# Mutating a minibinder against ribosomal protein S5-B

A phenylalanine on a helix of the target, 40S ribosomal protein S5-B from Dikarya, marked the binding site. Aliphatic side chains extended from it in a hydrophobic patch, with lysines and an arginine at the margins.

Target sequence: MFHGRNNGKKLMAVRIVQHAFEIIHLLTDLNPIQVLVDAVVNTGPREDSTRIGSAGTVRRQAVDVSPLRRVNQAIALITTGARESAFRNVKTIAECLADELVNAAKGSSNSYAIKKKDELERVAKSNR

Starting binder sequence: DEDEEGKKLILELSWETDGVTTTVRIYEDEDGDFVVEVKFEDEDLDEEEEERLKEEAKIVAEMYKLLLEAFKDFLNELDEEELEKVLNN

That residue, target Phe21, touched Trp15, Tyr64 and Leu67 of the 89-residue binder. The binder's first helix lay along the patch, with three strands and a second helix adding contacts. Each variant was made from the working design, meaning the best one so far, and compared with it. All structures and outcomes here were computed, not measured.

1. The first variant put phenylalanine in place of Leu66 and glutamine in place of Leu67 on the binder's first helix. Leu66 had touched target Asn72 and Ile75, and Leu67 target Val17, Phe21 and Leu97. Predicted binding was far weaker. No reliable pose emerged, but a polar amide on so hydrophobic a surface was a plausible cause.

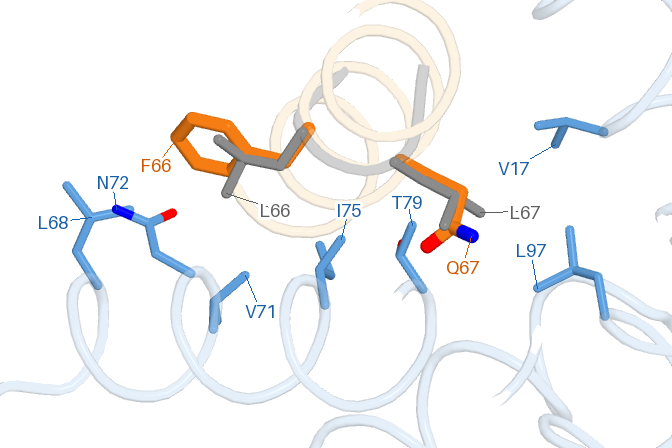
Glutamine in place of Leu67 and phenylalanine in place of Leu66 (old side chains gray, new orange), with target Val17, Asn72, Ile75 and Leu97 in blue. These views use one predicted model apiece and draw its polar contacts as dashes; only those that persist from model to model count as bonds in the text.

2. Next the binder received serine in place of Asp46, methionine in place of Leu67 and alanine in place of Lys72. Asp46, in a loop, had no lasting contact, Leu67 lay on the hydrophobic patch, and Lys72 met target Lys10. Predicted affinity decreased sharply. Methionine reached target Val17, Phe21, Leu36 and Ile75, while the strands lost some packing on target Val14 and a hydrogen bond to target Asn31. The longer side chain may have shifted the fit.

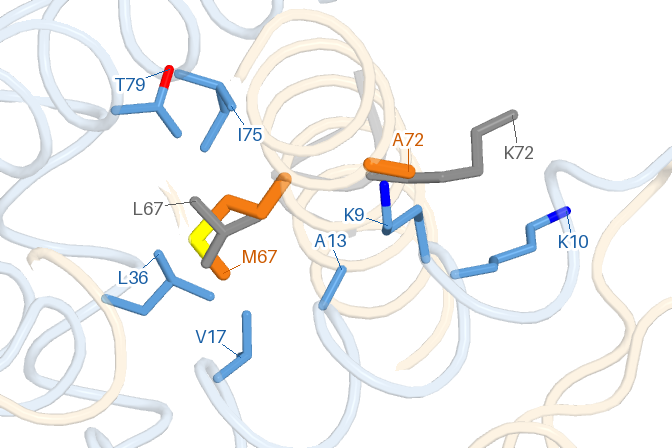
Methionine in place of Leu67 and alanine in place of Lys72, with target Lys10, Val17, Leu36 and Ile75.

3. Tyrosine in place of Leu67 came with isoleucine in place of Glu77, altering the binder's contact with target Phe21 and its salt bridge to target Arg83. The calculation strongly disfavored the pair. Tyrosine touched target Val17, Leu36, Ile75, Ile78 and Leu97 but not Phe21, the salt bridge vanished, and binder Ala70 left target Thr79. The ring was perhaps too bulky for the helix to seat properly.

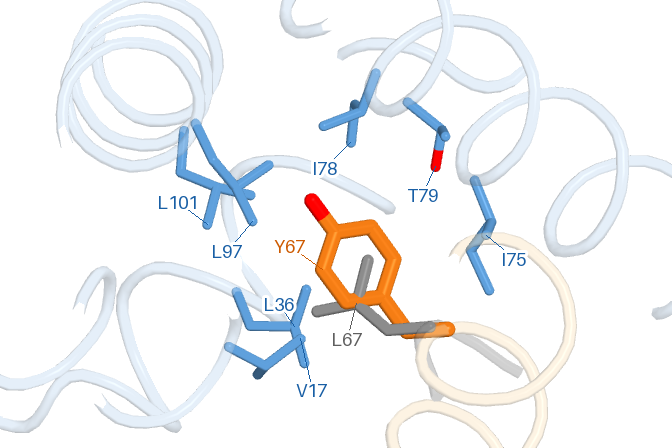
Tyrosine in place of Leu67, among target Val17, Leu36, Ile75, Ile78 and Leu97.

4. This variant had proline in place of Phe71 and glutamate in place of Leu83. Binder Phe71 had rested on target Ile16, Thr79, Ile93 and Leu97, and Leu83, on the second helix, against target Lys9 and Met12. It came out far behind in the prediction. The binder adopted another pose, with neither new residue engaged. Proline probably disrupted the helix as well as removing a large hydrophobic anchor.

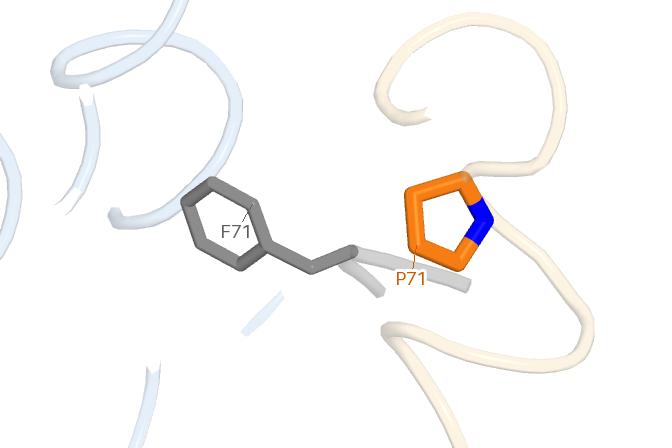
Proline in place of Phe71, with the earlier binder laid onto the variant's pose.

5. Lysine in place of Met63 was paired with glutamate in place of Ala70, both on the binder's first helix. Methionine had covered target Leu36, Val37, Val40 and Val71, and alanine had met target Thr79. The pair was predicted to diminish binding greatly. Without a trustworthy pose the cause was uncertain, though burying lysine's charge among aliphatic residues would be costly.

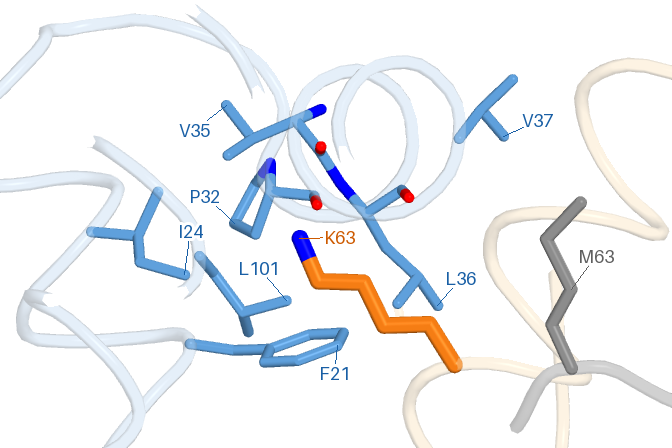
Lysine in place of Met63, laid onto the earlier pose beside target Phe21, Leu36 and Val37.

6. The binder then took leucine in place of Ile10, a first-strand residue touching target Val14, and tyrosine in place of Glu62, a first-helix residue touching target Leu68. Predicted binding was stronger, and both mutations entered the working design. Tyrosine kept the old contact, added target Val71 and hydrogen-bonded to target Asn72, whereas leucine only grazed the target. The tyrosine, offering both a ring and a hydroxyl, was the likelier contributor, although it was not tested alone.

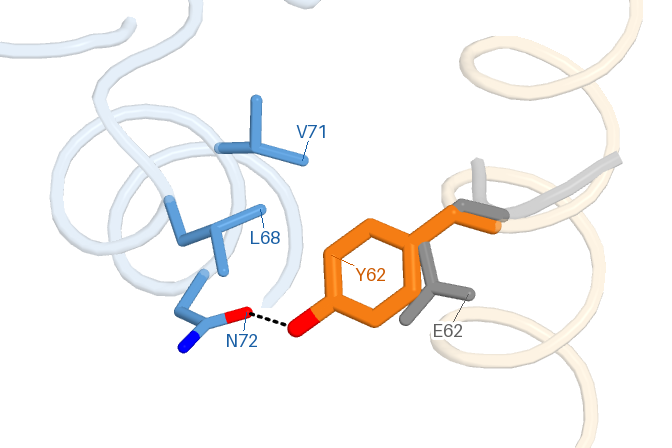
Tyrosine in place of Glu62, with target Leu68, Val71 and Asn72.

7. Arginine in place of Leu11 accompanied glutamate in place of Lys72. The binder's leucine had lain against target Val14 and Gln18, and its lysine against target Lys10. Predicted affinity was essentially unchanged, and neither was kept. Glutamate formed a salt bridge with target Lys10, but binder Glu28 lost its own. Arginine hydrogen-bonded to target Gln18 but approached the like charge of target Arg15. Gains and losses apparently cancelled.

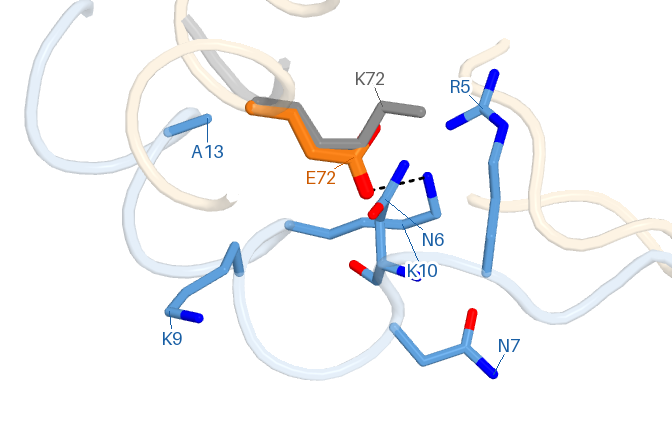
Glutamate in place of Lys72, with target Asn6, Lys9 and Lys10.

8. Three binder mutations came together: serine in place of Leu11, proline in place of Phe34 and glutamate in place of Arg52. Leu11 had touched target Val14 and Gln18, third-strand Phe34 had touched target Lys10 and Val14, and Arg52 had no regular partner. Predicted binding was much weaker. The pose changed, leaving serine brushing target Asn72 and Ala76 and the others unengaged. Proline, lacking a backbone amide hydrogen, may have disturbed the sheet.

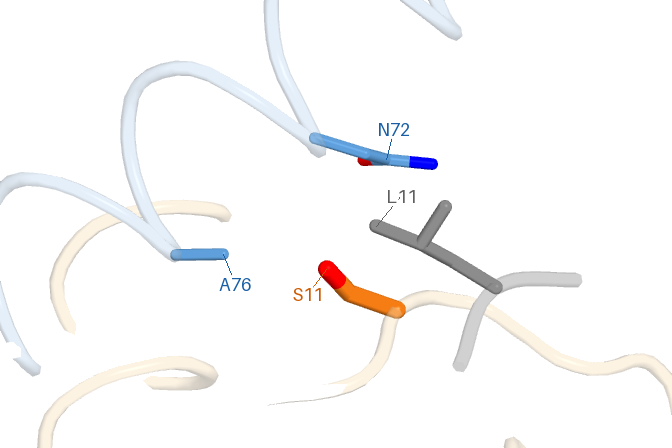
Serine in place of Leu11, near target Asn72 and Ala76, with the earlier binder laid onto the variant's pose.

9. The next variant carried alanine in place of Asp42, arginine in place of Lys54 and isoleucine in place of Tyr64. Of these binder residues, only Tyr64 had consistently touched the target, at Val17, Phe21 and Ile33. The calculation favored the variant, which became the working design. Isoleucine touched just target Phe21, the other two stayed off the interface, and binder Phe71 regained a contact with target Ile16 lost in variant 6. A smaller side chain may have let the helix settle, but the contacts did not clearly explain the gain.

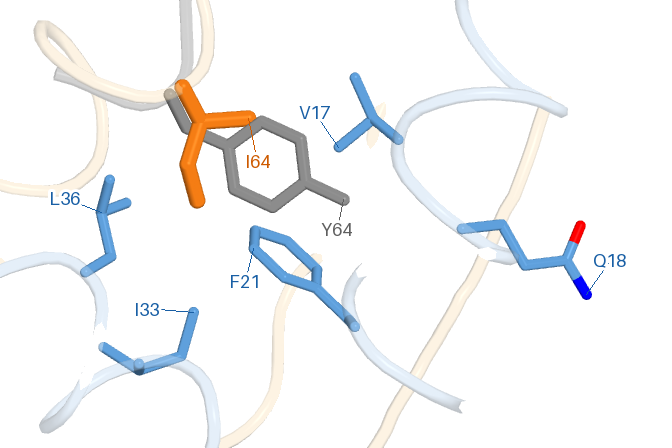
Isoleucine in place of Tyr64, with target Val17, Phe21 and Ile33.

10. Methionine in place of Leu13 was combined with aspartate in place of Glu84. Leu13, on the binder's first strand, had met target Gln18, while Glu84 lay off the interface. Predicted binding stayed about level, so the working design stood. Methionine additionally reached target Phe21, with no evident benefit.

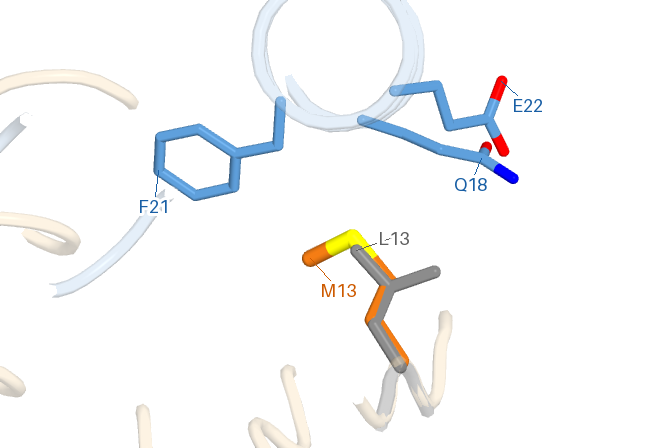
Methionine in place of Leu13, with target Gln18, Phe21 and Glu22.

11. Here the binder had aspartate in place of Ala70, which had touched target Thr79, and isoleucine in place of Leu83, which had touched target Lys9. The prediction scarcely moved, and neither was retained. Aspartate hydrogen-bonded to target Thr79 and paired with target Arg83, while isoleucine met target Met12. Binder Glu77 lost its bridge to that arginine, so one ion pair seemed simply to replace another.

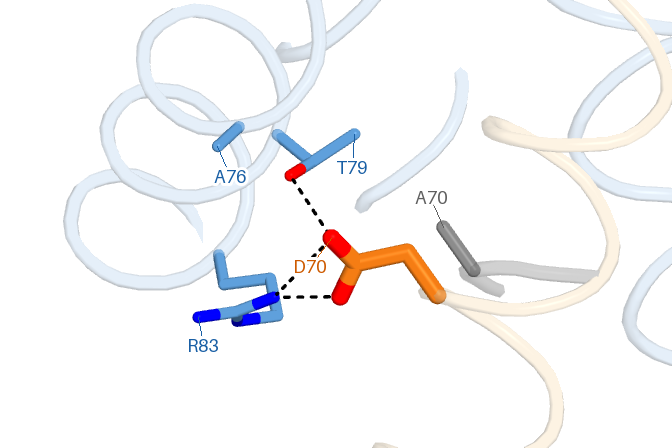
Aspartate in place of Ala70, with target Ala76, Thr79 and Arg83.

12. The binder's first helix received serine in place of Leu66, glycine in place of Ala70 and tyrosine in place of Phe71. The originals had touched, respectively, target Asn72 and Ile75, target Thr79, and the cluster around target Ile93. Predicted affinity decreased. Tyrosine kept the phenylalanine's partners, but serine held only target Ile75 and glycine made no lasting contact. Reduced packing and a less stable helix were both plausible reasons.

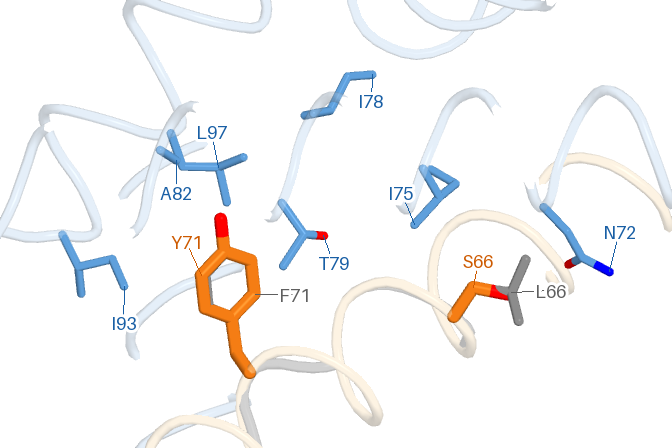
Tyrosine in place of Phe71 and serine in place of Leu66, with target Asn72, Ile75, Thr79 and Ile93.

13. Arginine in place of Lys8 came with glutamate in place of Asn76. Binder Lys8 had no steady partner, and binder Asn76 lay against target Lys9. The calculation showed no real preference, and the working design remained. Arginine stayed clear of the target, and glutamate touched the same lysine without forming a salt bridge, which may be why its charge added nothing.

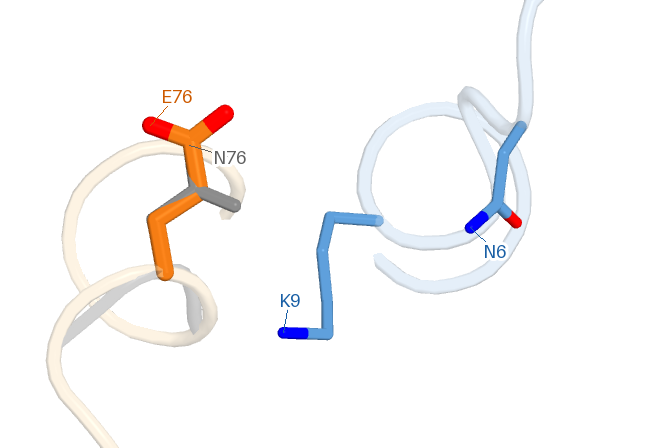
Glutamate in place of Asn76, with target Asn6 and Lys9.

14. Methionine in place of Leu13 returned, now with leucine in place of Lys7 and lysine in place of Glu50. Only Leu13 among these binder residues had engaged the target, at Gln18. Predicted affinity was about the same, and nothing was carried forward. Methionine again added target Phe21 while the others stayed out of contact, suggesting that this extra packing mattered little.

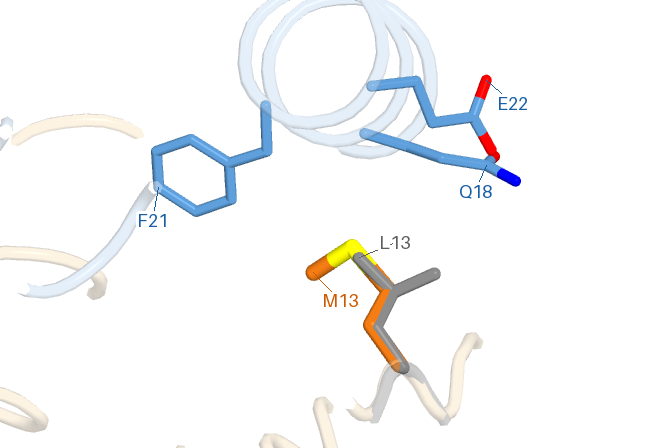
Methionine in place of Leu13, beside target Gln18, Phe21 and Glu22.

15. This variant put tryptophan in place of Tyr62, glutamine in place of Phe74 and aspartate in place of Glu77. On the binder, Tyr62 had hydrogen-bonded to target Asn72, Phe74 had contacted target Arg83, Phe87 and Ile93, and Glu77 had paired with that arginine. It came out behind in the prediction. Tryptophan kept the packing but not the hydrogen bond, and aspartate lost the salt bridge. Glutamine hydrogen-bonded to target Thr79 but gave up target Phe87 and Ile93. Any of these losses could have contributed.

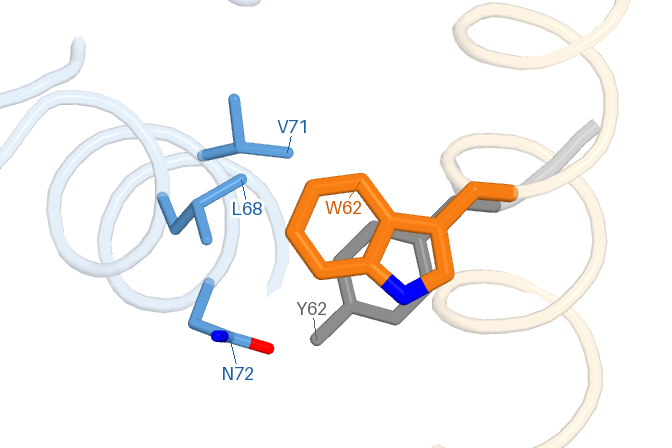
Tryptophan in place of Tyr62, with target Leu68, Val71 and Asn72.

16. The binder took histidine in place of Leu11, methionine in place of Thr22 and tryptophan in place of Leu68. The first had touched target Val14 and Gln18, the second target Asn31 and Ile33, and the third target Val14 and Val17. Predicted binding was far weaker. Histidine hydrogen-bonded to target Gln18, while methionine lost threonine's hydrogen bond to target Asn31. Tryptophan reached target Lys10, which lost its salt bridge to binder Glu28 and its backbone hydrogen bond with binder Gly32, possibly through crowding.

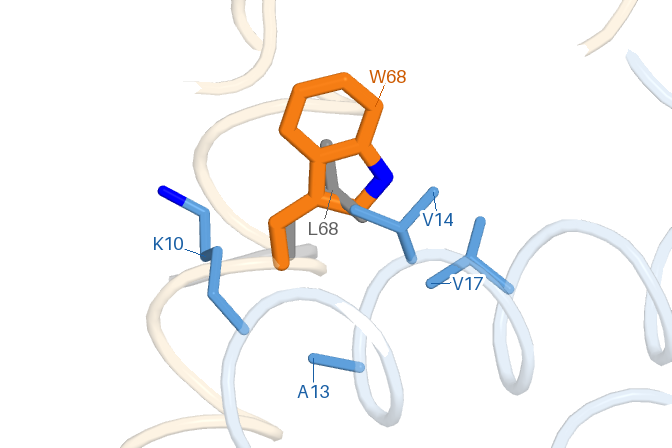
Tryptophan in place of binder Leu68, with target Lys10, Ala13, Val14 and Val17.

The best design was variant 9, with leucine in place of Ile10, alanine in place of Asp42, arginine in place of Lys54, tyrosine in place of Glu62 and isoleucine in place of Tyr64. Its predicted binding was far stronger than the starting binder's, and its interface was modelled with confidence.

Final binder sequence: DEDEEGKKLLLELSWETDGVTTTVRIYEDEDGDFVVEVKFEAEDLDEEEEERLREEAKIVAYMIKLLLEAFKDFLNELDEEELEKVLNN

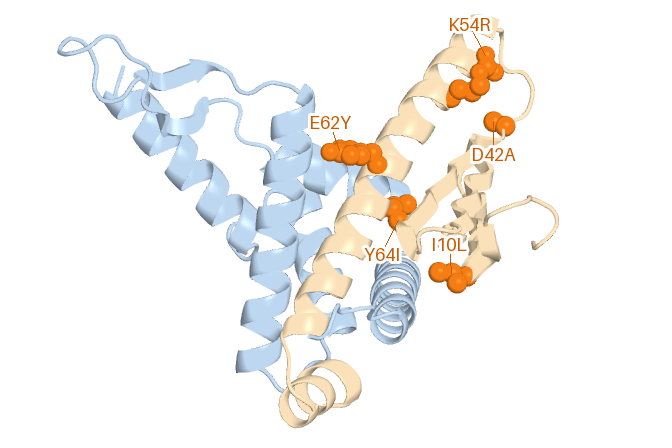
The final complex, with the target pale blue, the binder pale orange and the side chains that differ from the start as orange spheres.

The predictions favored a binder helix with a closely fitted hydrophobic face. Its Met63, Ile64, Leu66, Leu67 and Leu68 covered the patch around target Val17, Phe21, Leu36 and Ile75, while its aromatic Phe71 and Phe74 reached target Ile93 and its neighbors. Binder Tyr62 suited the edge, combining packing with a hydrogen bond to target Asn72. From the sheet, binder Trp15 and Phe34 added packing, and Thr22, Glu28 and Gly32 made polar contacts with target Asn31 and Lys10. Target Lys10 and Arg83 each had an acidic partner, and exchanging that partner for another brought no predicted gain.

The calculation disfavored variants with proline in the binder's helix or sheet, a charge at position 63, any tested replacement of Leu67, a bulky ring at 68, or reduced packing at 66, 70 and 74. Because mutations always came in groups, each of these single-position preferences remained an inference.